How does a nanobody grip a surface where greasy side chains lie among charged and polar ones? It must cover the nonpolar patches while giving partners to the polar groups it takes away from water. The target here is a glutaredoxin family protein, an arsenate reductase from Spirochaetaceae.

Target sequence: MQIFGTRKCKQTQKAERFLKERGIDYQFVDLTQKAMSPRELDSVAASIGGHHLLMDEESKAFQKRGMAWMEYDPREELLEHPELLRTPIIRKQPKAMVGFDADQLQELIG

Starting nanobody: DVQLQESGGGLVQAGGSLRLSCAASGSLLSFYYVGWWRQAPGKEREFVARIKNGVKIFLADSVKGRFTISIDSAENTLALQMNRLKPEDTAVYYCFALKALAYWGQGTQVTVSS

In silico complex, binder last:
Amino acid sequence: MQIFGTRKCKQTQKAERFLKERGIDYQFVDLTQKAMSPRELDSVAASIGGHHLLMDEESKAFQKRGMAWMEYDPREELLEHPELLRTPIIRKQPKAMVGFDADQLQELIG
Amino acid sequence: DVQLQESGGGLVQAGGSLRLSCAASGSLLSFYYVGWWRQAPGKEREFVARIKNGVKIFLADSVKGRFTISIDSAENTLALQMNRLKPEDTAVYYCFALKALAYWGQGTQVTVSS
Repeated sequence: MQIFGTRKCKQTQKAERFLKERGIDYQFVDLTQKAMSPRELDSVAASIGGHHLLMDEESKAFQKRGMAWMEYDPREELLEHPELLRTPIIRKQPKAMVGFDADQLQELIG
Repeated sequence: DVQLQESGGGLVQAGGSLRLSCAASGSLLSFYYVGWWRQAPGKEREFVARIKNGVKIFLADSVKGRFTISIDSAENTLALQMNRLKPEDTAVYYCFALKALAYWGQGTQVTVSS
């Protein structure tokens, strides 16, 4: 199981605590240090329903870049600028989830 | 575990109307996105319509002005009203919901004859 997120993201912290409290091993990927690979991003997007659904349109990065006023390719933007991703992204292949929800994370765990 | 059940598909002549319905086992208003996708034979699944956070409506360009998406909160159902149907609208229509995980219905067939 993998968690993609940032150390400062409160929702990412909640997801990590949830797994740790249940003794579930996971790899943490710090998006401030590295981007998702194309294969990882495409796999998550397929599970969620599309790359555009992984974009955090409420983020400061999105707003500062003026992206609400321009056309963009969500896949290319998320590969280049991981700070635009909604966090956390939680993977247990072939499934993924975006954001923290305790009941749905428990469903993902099985 | 969220379950989605579509209904209302069928055969209709071009220019006609159909209303699709999707019943959900959980509150539709609790989802980040709810919507409809479709897949024609030999084509990839394509976006039709969605509602973000129960209020923001998005429609594909190919259906704007013809299709309307809505939530009936009393019945907890997602609806797609399809007017002025064209043969190109022939597809399996899927109900979709995303909170953290994505959930899909089994699909309902819509066939538009010329």

Both chains are numbered sequentially, without an antibody numbering scheme. Every structure and every effect on binding described here is computed, and none is measured.

The site spans the target's helical residues I48, H52, L53, Q104 and E107, a strand carrying M97 and V98, and loop residues E57 and R86. Each candidate is compared with the current lead, which at first is the starting nanobody.

The binder's A100, in CDR3, rests against the target's M97 and Q104, and its backbone hydrogen-bonds to Q104 and to the backbone of V98. Does A100G raise predicted binding?

It doesn't; it lowers it sharply, and the model finds no reliable docked arrangement. Glycine can still make backbone hydrogen bonds, so the likely cost is the missing methyl group or a floppier loop.

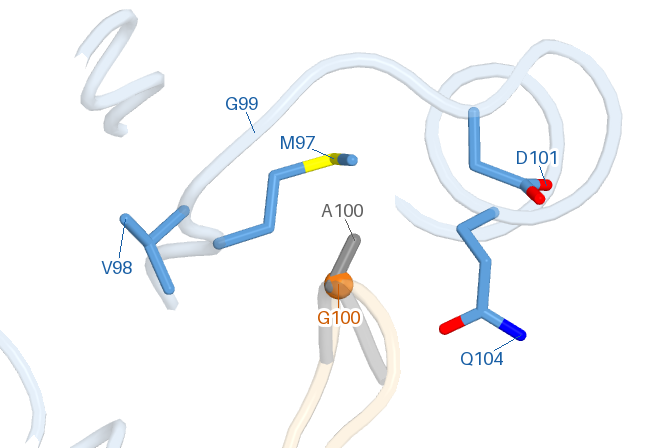
A100G is shown near the target's M97, V98 and Q104, with old side chains gray, new ones orange and target residues blue in all close-ups. These views use one predicted model apiece and draw its polar contacts as dashes; the text goes by what most predictions agree on, which may be fewer bonds.

The binder's Y33 (CDR1) touches the target's L53, R50 (CDR2) hydrogen-bonds to H52, A100 sits against the strand, and L101 (CDR3) lies on M97, Q104 and E107. Which way do Y33V, R50Q, A100N and L101V together shift affinity?

Downward; predicted affinity drops steeply. The complex is too uncertain to show new contacts, and no single mutation can be blamed.

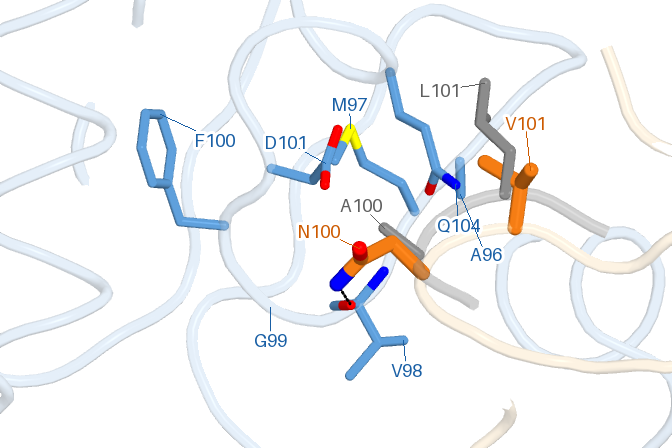
A100N and L101V are shown by the target's M97, V98 and Q104.

Does A100T, replacing the binder's methyl group beside the target's M97 and Q104, give better affinity than the current lead has?

No, far poorer predicted affinity, with no trustworthy pose. Threonine branches right next to the backbone, which may be awkward where that backbone must approach the target's V98.

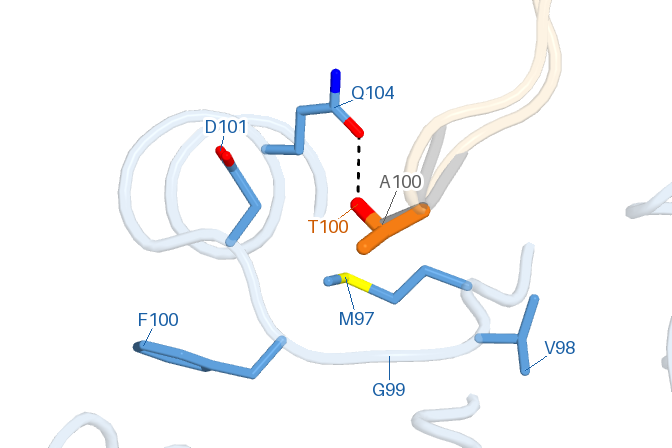
A100T is shown by the target's M97, V98 and Q104.

Besides touching the target's M97, Q104 and E107, the binder's L101 makes a backbone hydrogen bond to Q104. Does the L101F variant bind more tightly than the current lead?

No, it is predicted to bind much less tightly, and its placement is uncertain. Phenylalanine is also hydrophobic, but its broad, rigid ring may not fit the space that leucine fills.

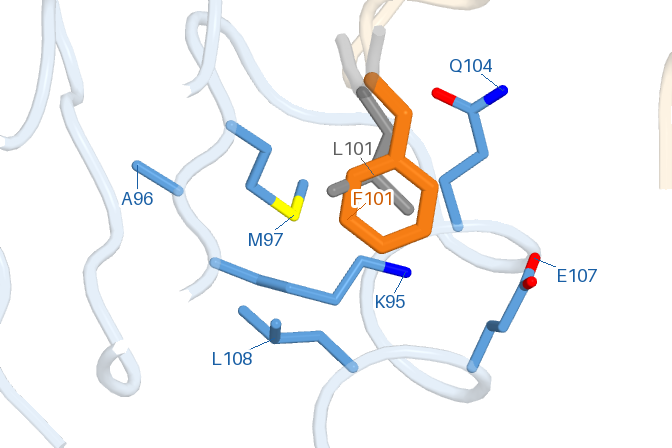
L101F is shown by the target's M97, Q104 and E107.

Does L101M, at the same binder position against the target's M97, Q104 and E107, raise binding?

It doesn't; it lowers predicted binding, though less severely. Methionine keeps leucine's contacts, including the backbone hydrogen bond, and also reaches the target's L108. Extra reach need not mean a better fit: the flexible chain may cost more to hold still than compact leucine does.

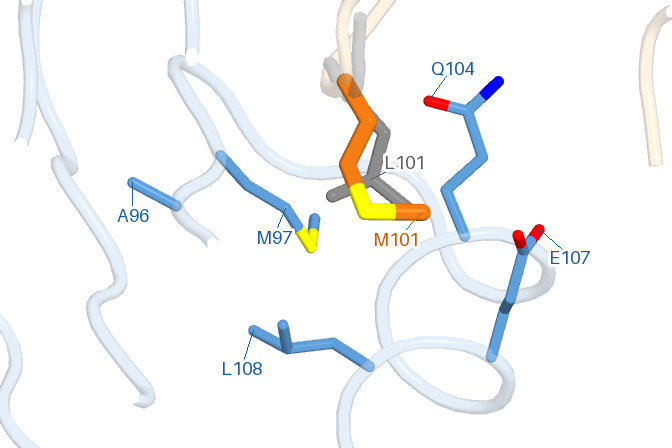
L101M is shown by the target's M97, Q104, E107 and L108.

The binder's R50 hydrogen-bonds to the target's H52. In CDR3, F96 touches L53, K99 lies against Q104 and forms a salt bridge with the target's D101, and Y103 touches Q104 and hydrogen-bonds to E107. In which direction do R50A, F96V, K99E and Y103W move affinity?

Downward; affinity likely falls a long way, and no dependable complex emerges. K99E would put a negative charge near the target's D101, a plausible liability that cannot be separated from the other mutations.

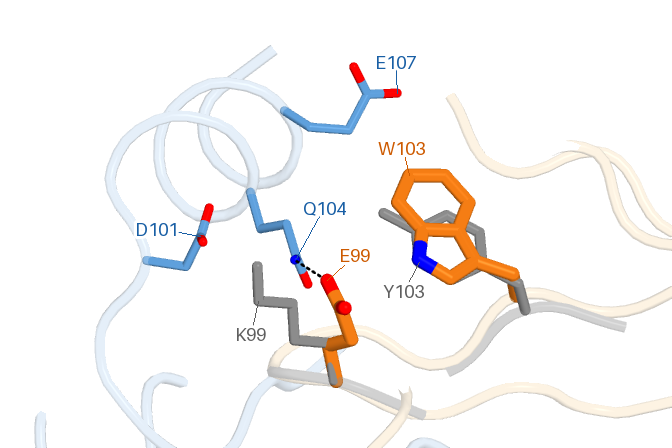
K99E and Y103W are shown by the target's D101, Q104 and E107.

Does L101T, exchanging the binder's leucine on the target's M97, Q104 and E107, improve on the current lead's affinity?

No, computed affinity is much poorer, and the docking is unresolved. Threonine is shorter and partly polar, so it probably covers M97 less well.

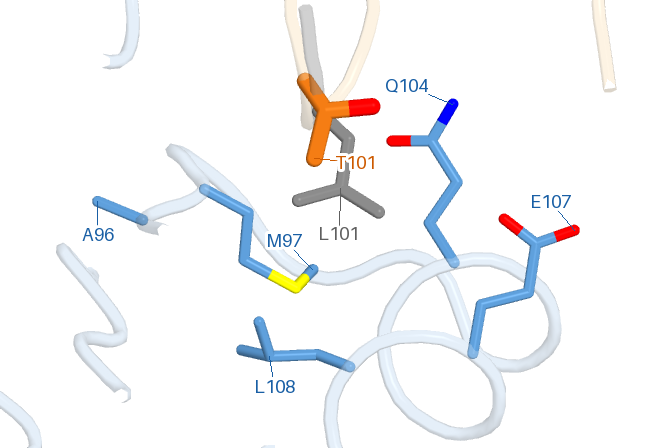
L101T is shown by the target's M97, Q104 and E107.

With L101H at that same contact with the target's M97, Q104 and E107, does the nanobody bind more tightly?

No, much less tightly in the prediction, again without a credible pose. Histidine could in principle hydrogen-bond to Q104 or E107, but the results so far suggest that this position prefers an aliphatic side chain of leucine's size and shape.

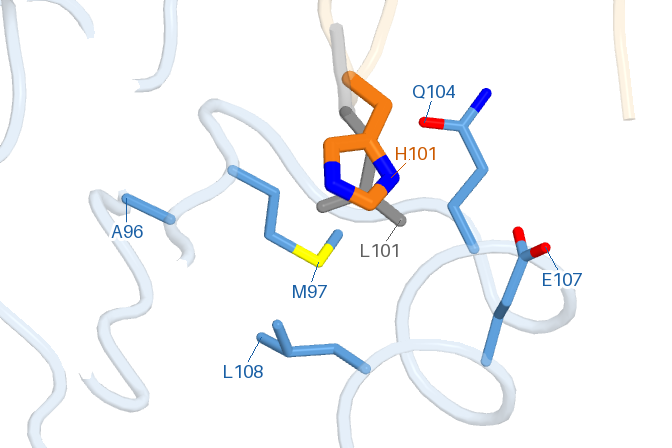
L101H is shown by the target's M97, Q104 and E107.

In the binder's CDR3, F96 touches the target's L53, L98 touches I48 and L53, A102 touches I48, and Y103 meets Q104 and E107. Do F96L, L98I, A102L and Y103S raise binding?

They don't; modelled binding falls sharply, and the nanobody has no well-defined position. Reshaping so much of the loop may spoil its fit over I48 and L53, though the individual effects are unknown.

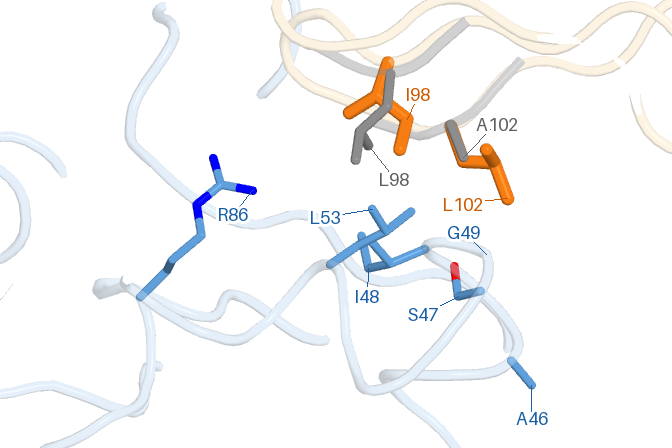
L98I and A102L are shown by the target's I48 and L53, with the variant laid onto the earlier design's pose.

The binder's Y33, F96 and L98 all touch the target's L53, L98 also touches I48, and L101 lies on M97, Q104 and E107. Which way do Y33E, F96S, L98Y and L101N shift affinity?

Downward; the expected loss is large, and no convincing complex forms in the model. Every replacement is more polar than the original, so poorer coverage of the hydrophobic surface is a reasonable guess for the group.

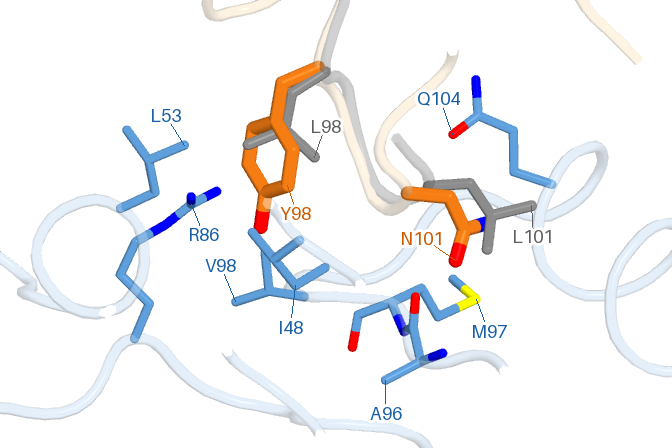
L98Y and L101N are shown by the target's I48, L53 and M97, with the variant laid onto the earlier design's pose.

Does Y33E alone, replacing the binder's tyrosine against the target's L53, give better affinity than the current lead has?

Yes, better predicted affinity, and this candidate becomes the current lead. E33 still touches L53, while the binder's R50 loses its hydrogen bond to the target's H52. These contacts do not explain the gain. The result does show that a helpful mutation can be hidden in an unfavorable group.

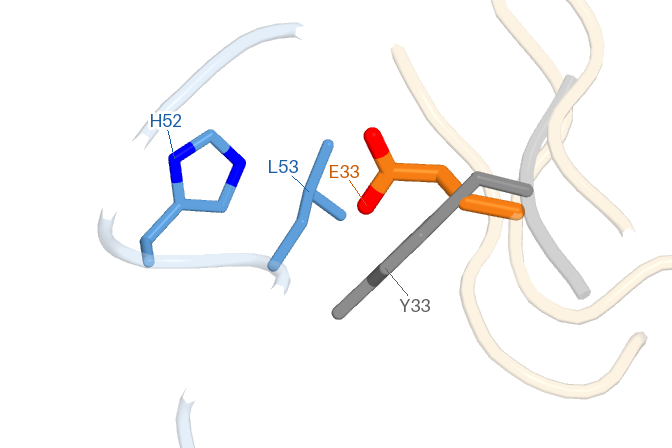
Y33E is shown by the target's H52 and L53.

The binder's F96 touches the target's L53, A100 and L101 lie on M97 and Q104, and Y103 meets Q104 and E107. With Y33E carried forward, does adding F96I, A100S, L101W and Y103Q make binding tighter?

No, predicted binding is far weaker, and the pose is unreliable. Bulky tryptophan at 101 is a suspect, given the other replacements there, but it is not tested alone.

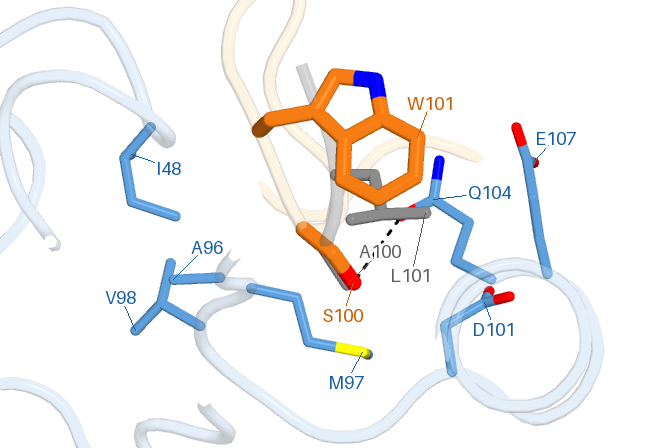
A100S and L101W are shown by the target's M97, V98, Q104 and E107.

The binder's A100 still touches the target's M97 and Q104 and hydrogen-bonds to V98 and Q104. Does A100G raise binding now that E33 is present?

It doesn't; computed binding again drops sharply. G100 keeps only the backbone hydrogen bond to V98. The binder's Y103 gains a hydrogen bond to Q104 but stops resting on E107, and K99 loses its salt bridge to the target's D101. In this setting, the methyl group seems to help seat the surrounding loop.

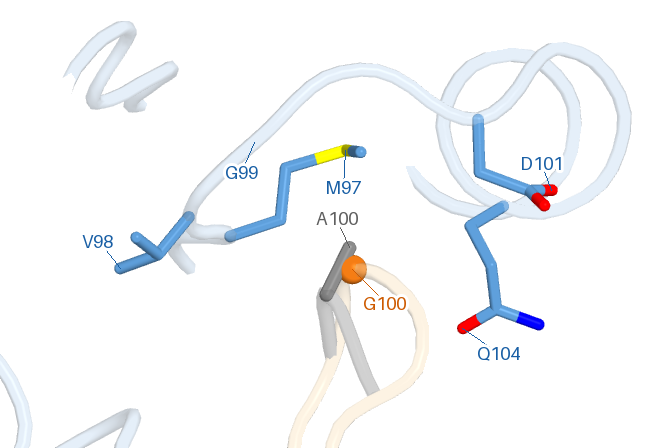
A100G is shown by the target's M97, V98, D101 and Q104.

In the current lead, the binder's Y32 (CDR1) lies against the target's L53 and R86. In which direction does Y32D shift affinity?

Downward; affinity likely drops a great deal. D32 makes no stable contact with the target, and the binder's K99 slips off Q104. Aspartate could pair with R86, but here it apparently gives up the ring's contacts for nothing in return.

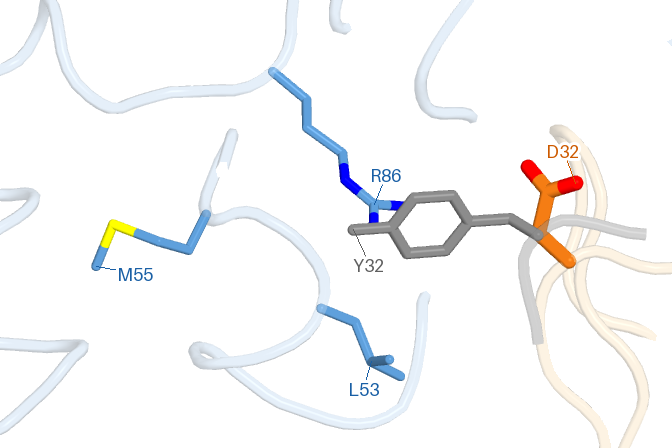
Y32D is shown by the target's L53 and R86.

Does A100N, replacing the binder's alanine against the target's M97, V98 and Q104, give better affinity than the current lead has?

No, about equal predicted affinity, so the lead is unchanged. N100 keeps alanine's contacts and adds side-chain hydrogen bonds to Q104 and the V98 backbone. The binder's E33 and Y103 gain hydrogen bonds to H52 and Q104 respectively, and L101 reaches L108, but K99 loses the target's D101. That lost salt bridge and the cost of stripping water from an amide may cancel the gains.

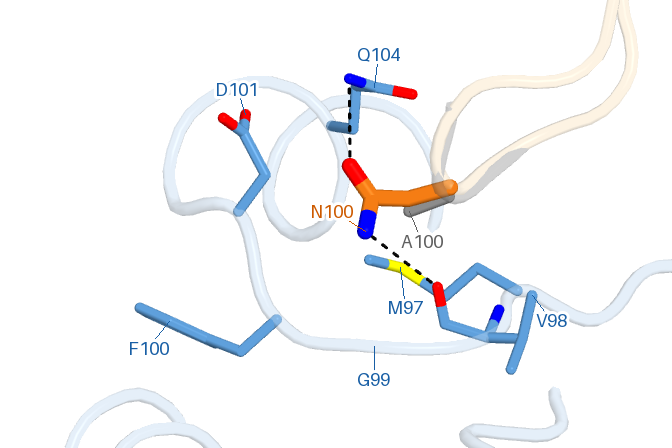
A100N is shown by the target's M97, V98, D101 and Q104.

The binder's Y32 touches the target's L53 and R86, K52 (CDR2) forms a salt bridge with E57, L98 lies on I48 and L53, and A100 sits against the strand and Q104. Does the variant with Y32D, K52Y, L98F and A100G bind more tightly than the current lead?

Yes, it is predicted to bind much more tightly, and it takes the lead. D32 now forms a salt bridge with R86. Y52 lies across the target's H52, L53 and E57 and hydrogen-bonds to E57. F98 covers I48, L53 and the target's V98, while G100 keeps the backbone bond to V98.

Elsewhere, the binder's E33 touches and hydrogen-bonds to H52, F96 leaves L53, and K99 trades the target's D101 for a backbone hydrogen bond to Q104. Y32D and A100G are each strongly unfavorable alone, so context matters. The new aromatic rings may reseat the binder in a way that suits them, but no one mutation can take the credit.

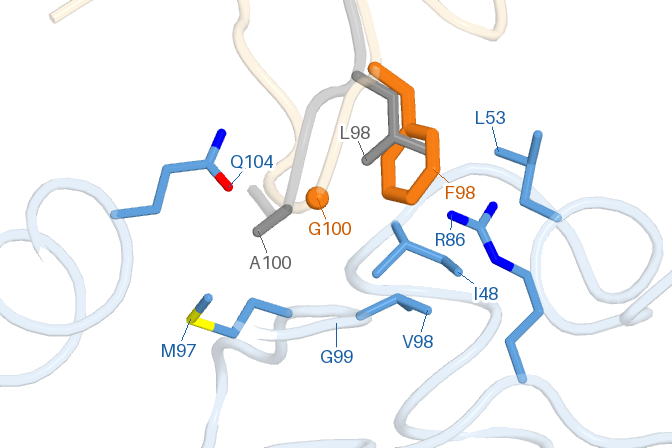
A100G and L98F are shown by the target's I48, L53, M97 and V98.

Which design is best overall? It is this last candidate, carrying Y32D, Y33E, K52Y, L98F and A100G. Its interface is modelled with confidence, and its predicted binding is far better than the starting nanobody's.

Final nanobody: DVQLQESGGGLVQAGGSLRLSCAASGSLLSFDEVGWWRQAPGKEREFVARIYNGVKIFLADSVKGRFTISIDSAENTLALQMNRLKPEDTAVYYCFAFKGLAYWGQGTQVTVSS

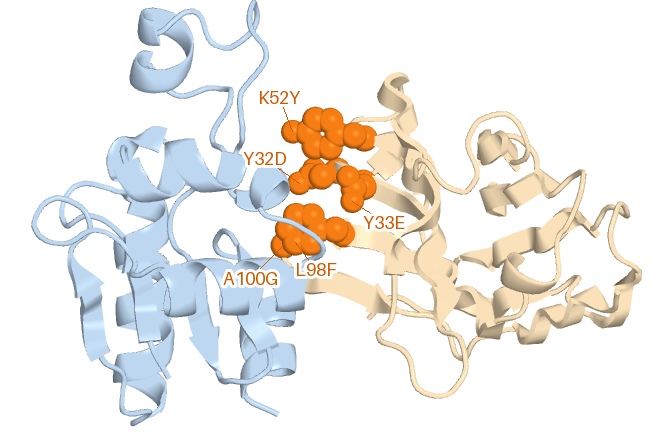
The whole final complex is shown with the target pale blue, the binder pale orange and side chains that differ from the start as orange spheres.

What does this target want from a binder? The predictions favor hydrophobic coverage of its I48, L53 and V98, supplied by the binder's F98 with help from Y52, F96 and A102. They also favor a CDR3 backbone that hydrogen-bonds to the target's V98 at binder position 100, followed by leucine at 101 against M97, Q104 and E107. Around this core, the best design has acidic D32 facing the target's R86, E33 facing H52, Y52 reaching E57, and Y103 and the K99 backbone bonding to Q104.

The predictions disfavor rings or short polar side chains at binder position 101, and even methionine falls short there. At 100, asparagine is tolerated on the E33 design, while threonine fares badly on the starting one. Avoid introducing G100 or D32 alone, since they appear in a favored design only together and alongside Y52 and F98.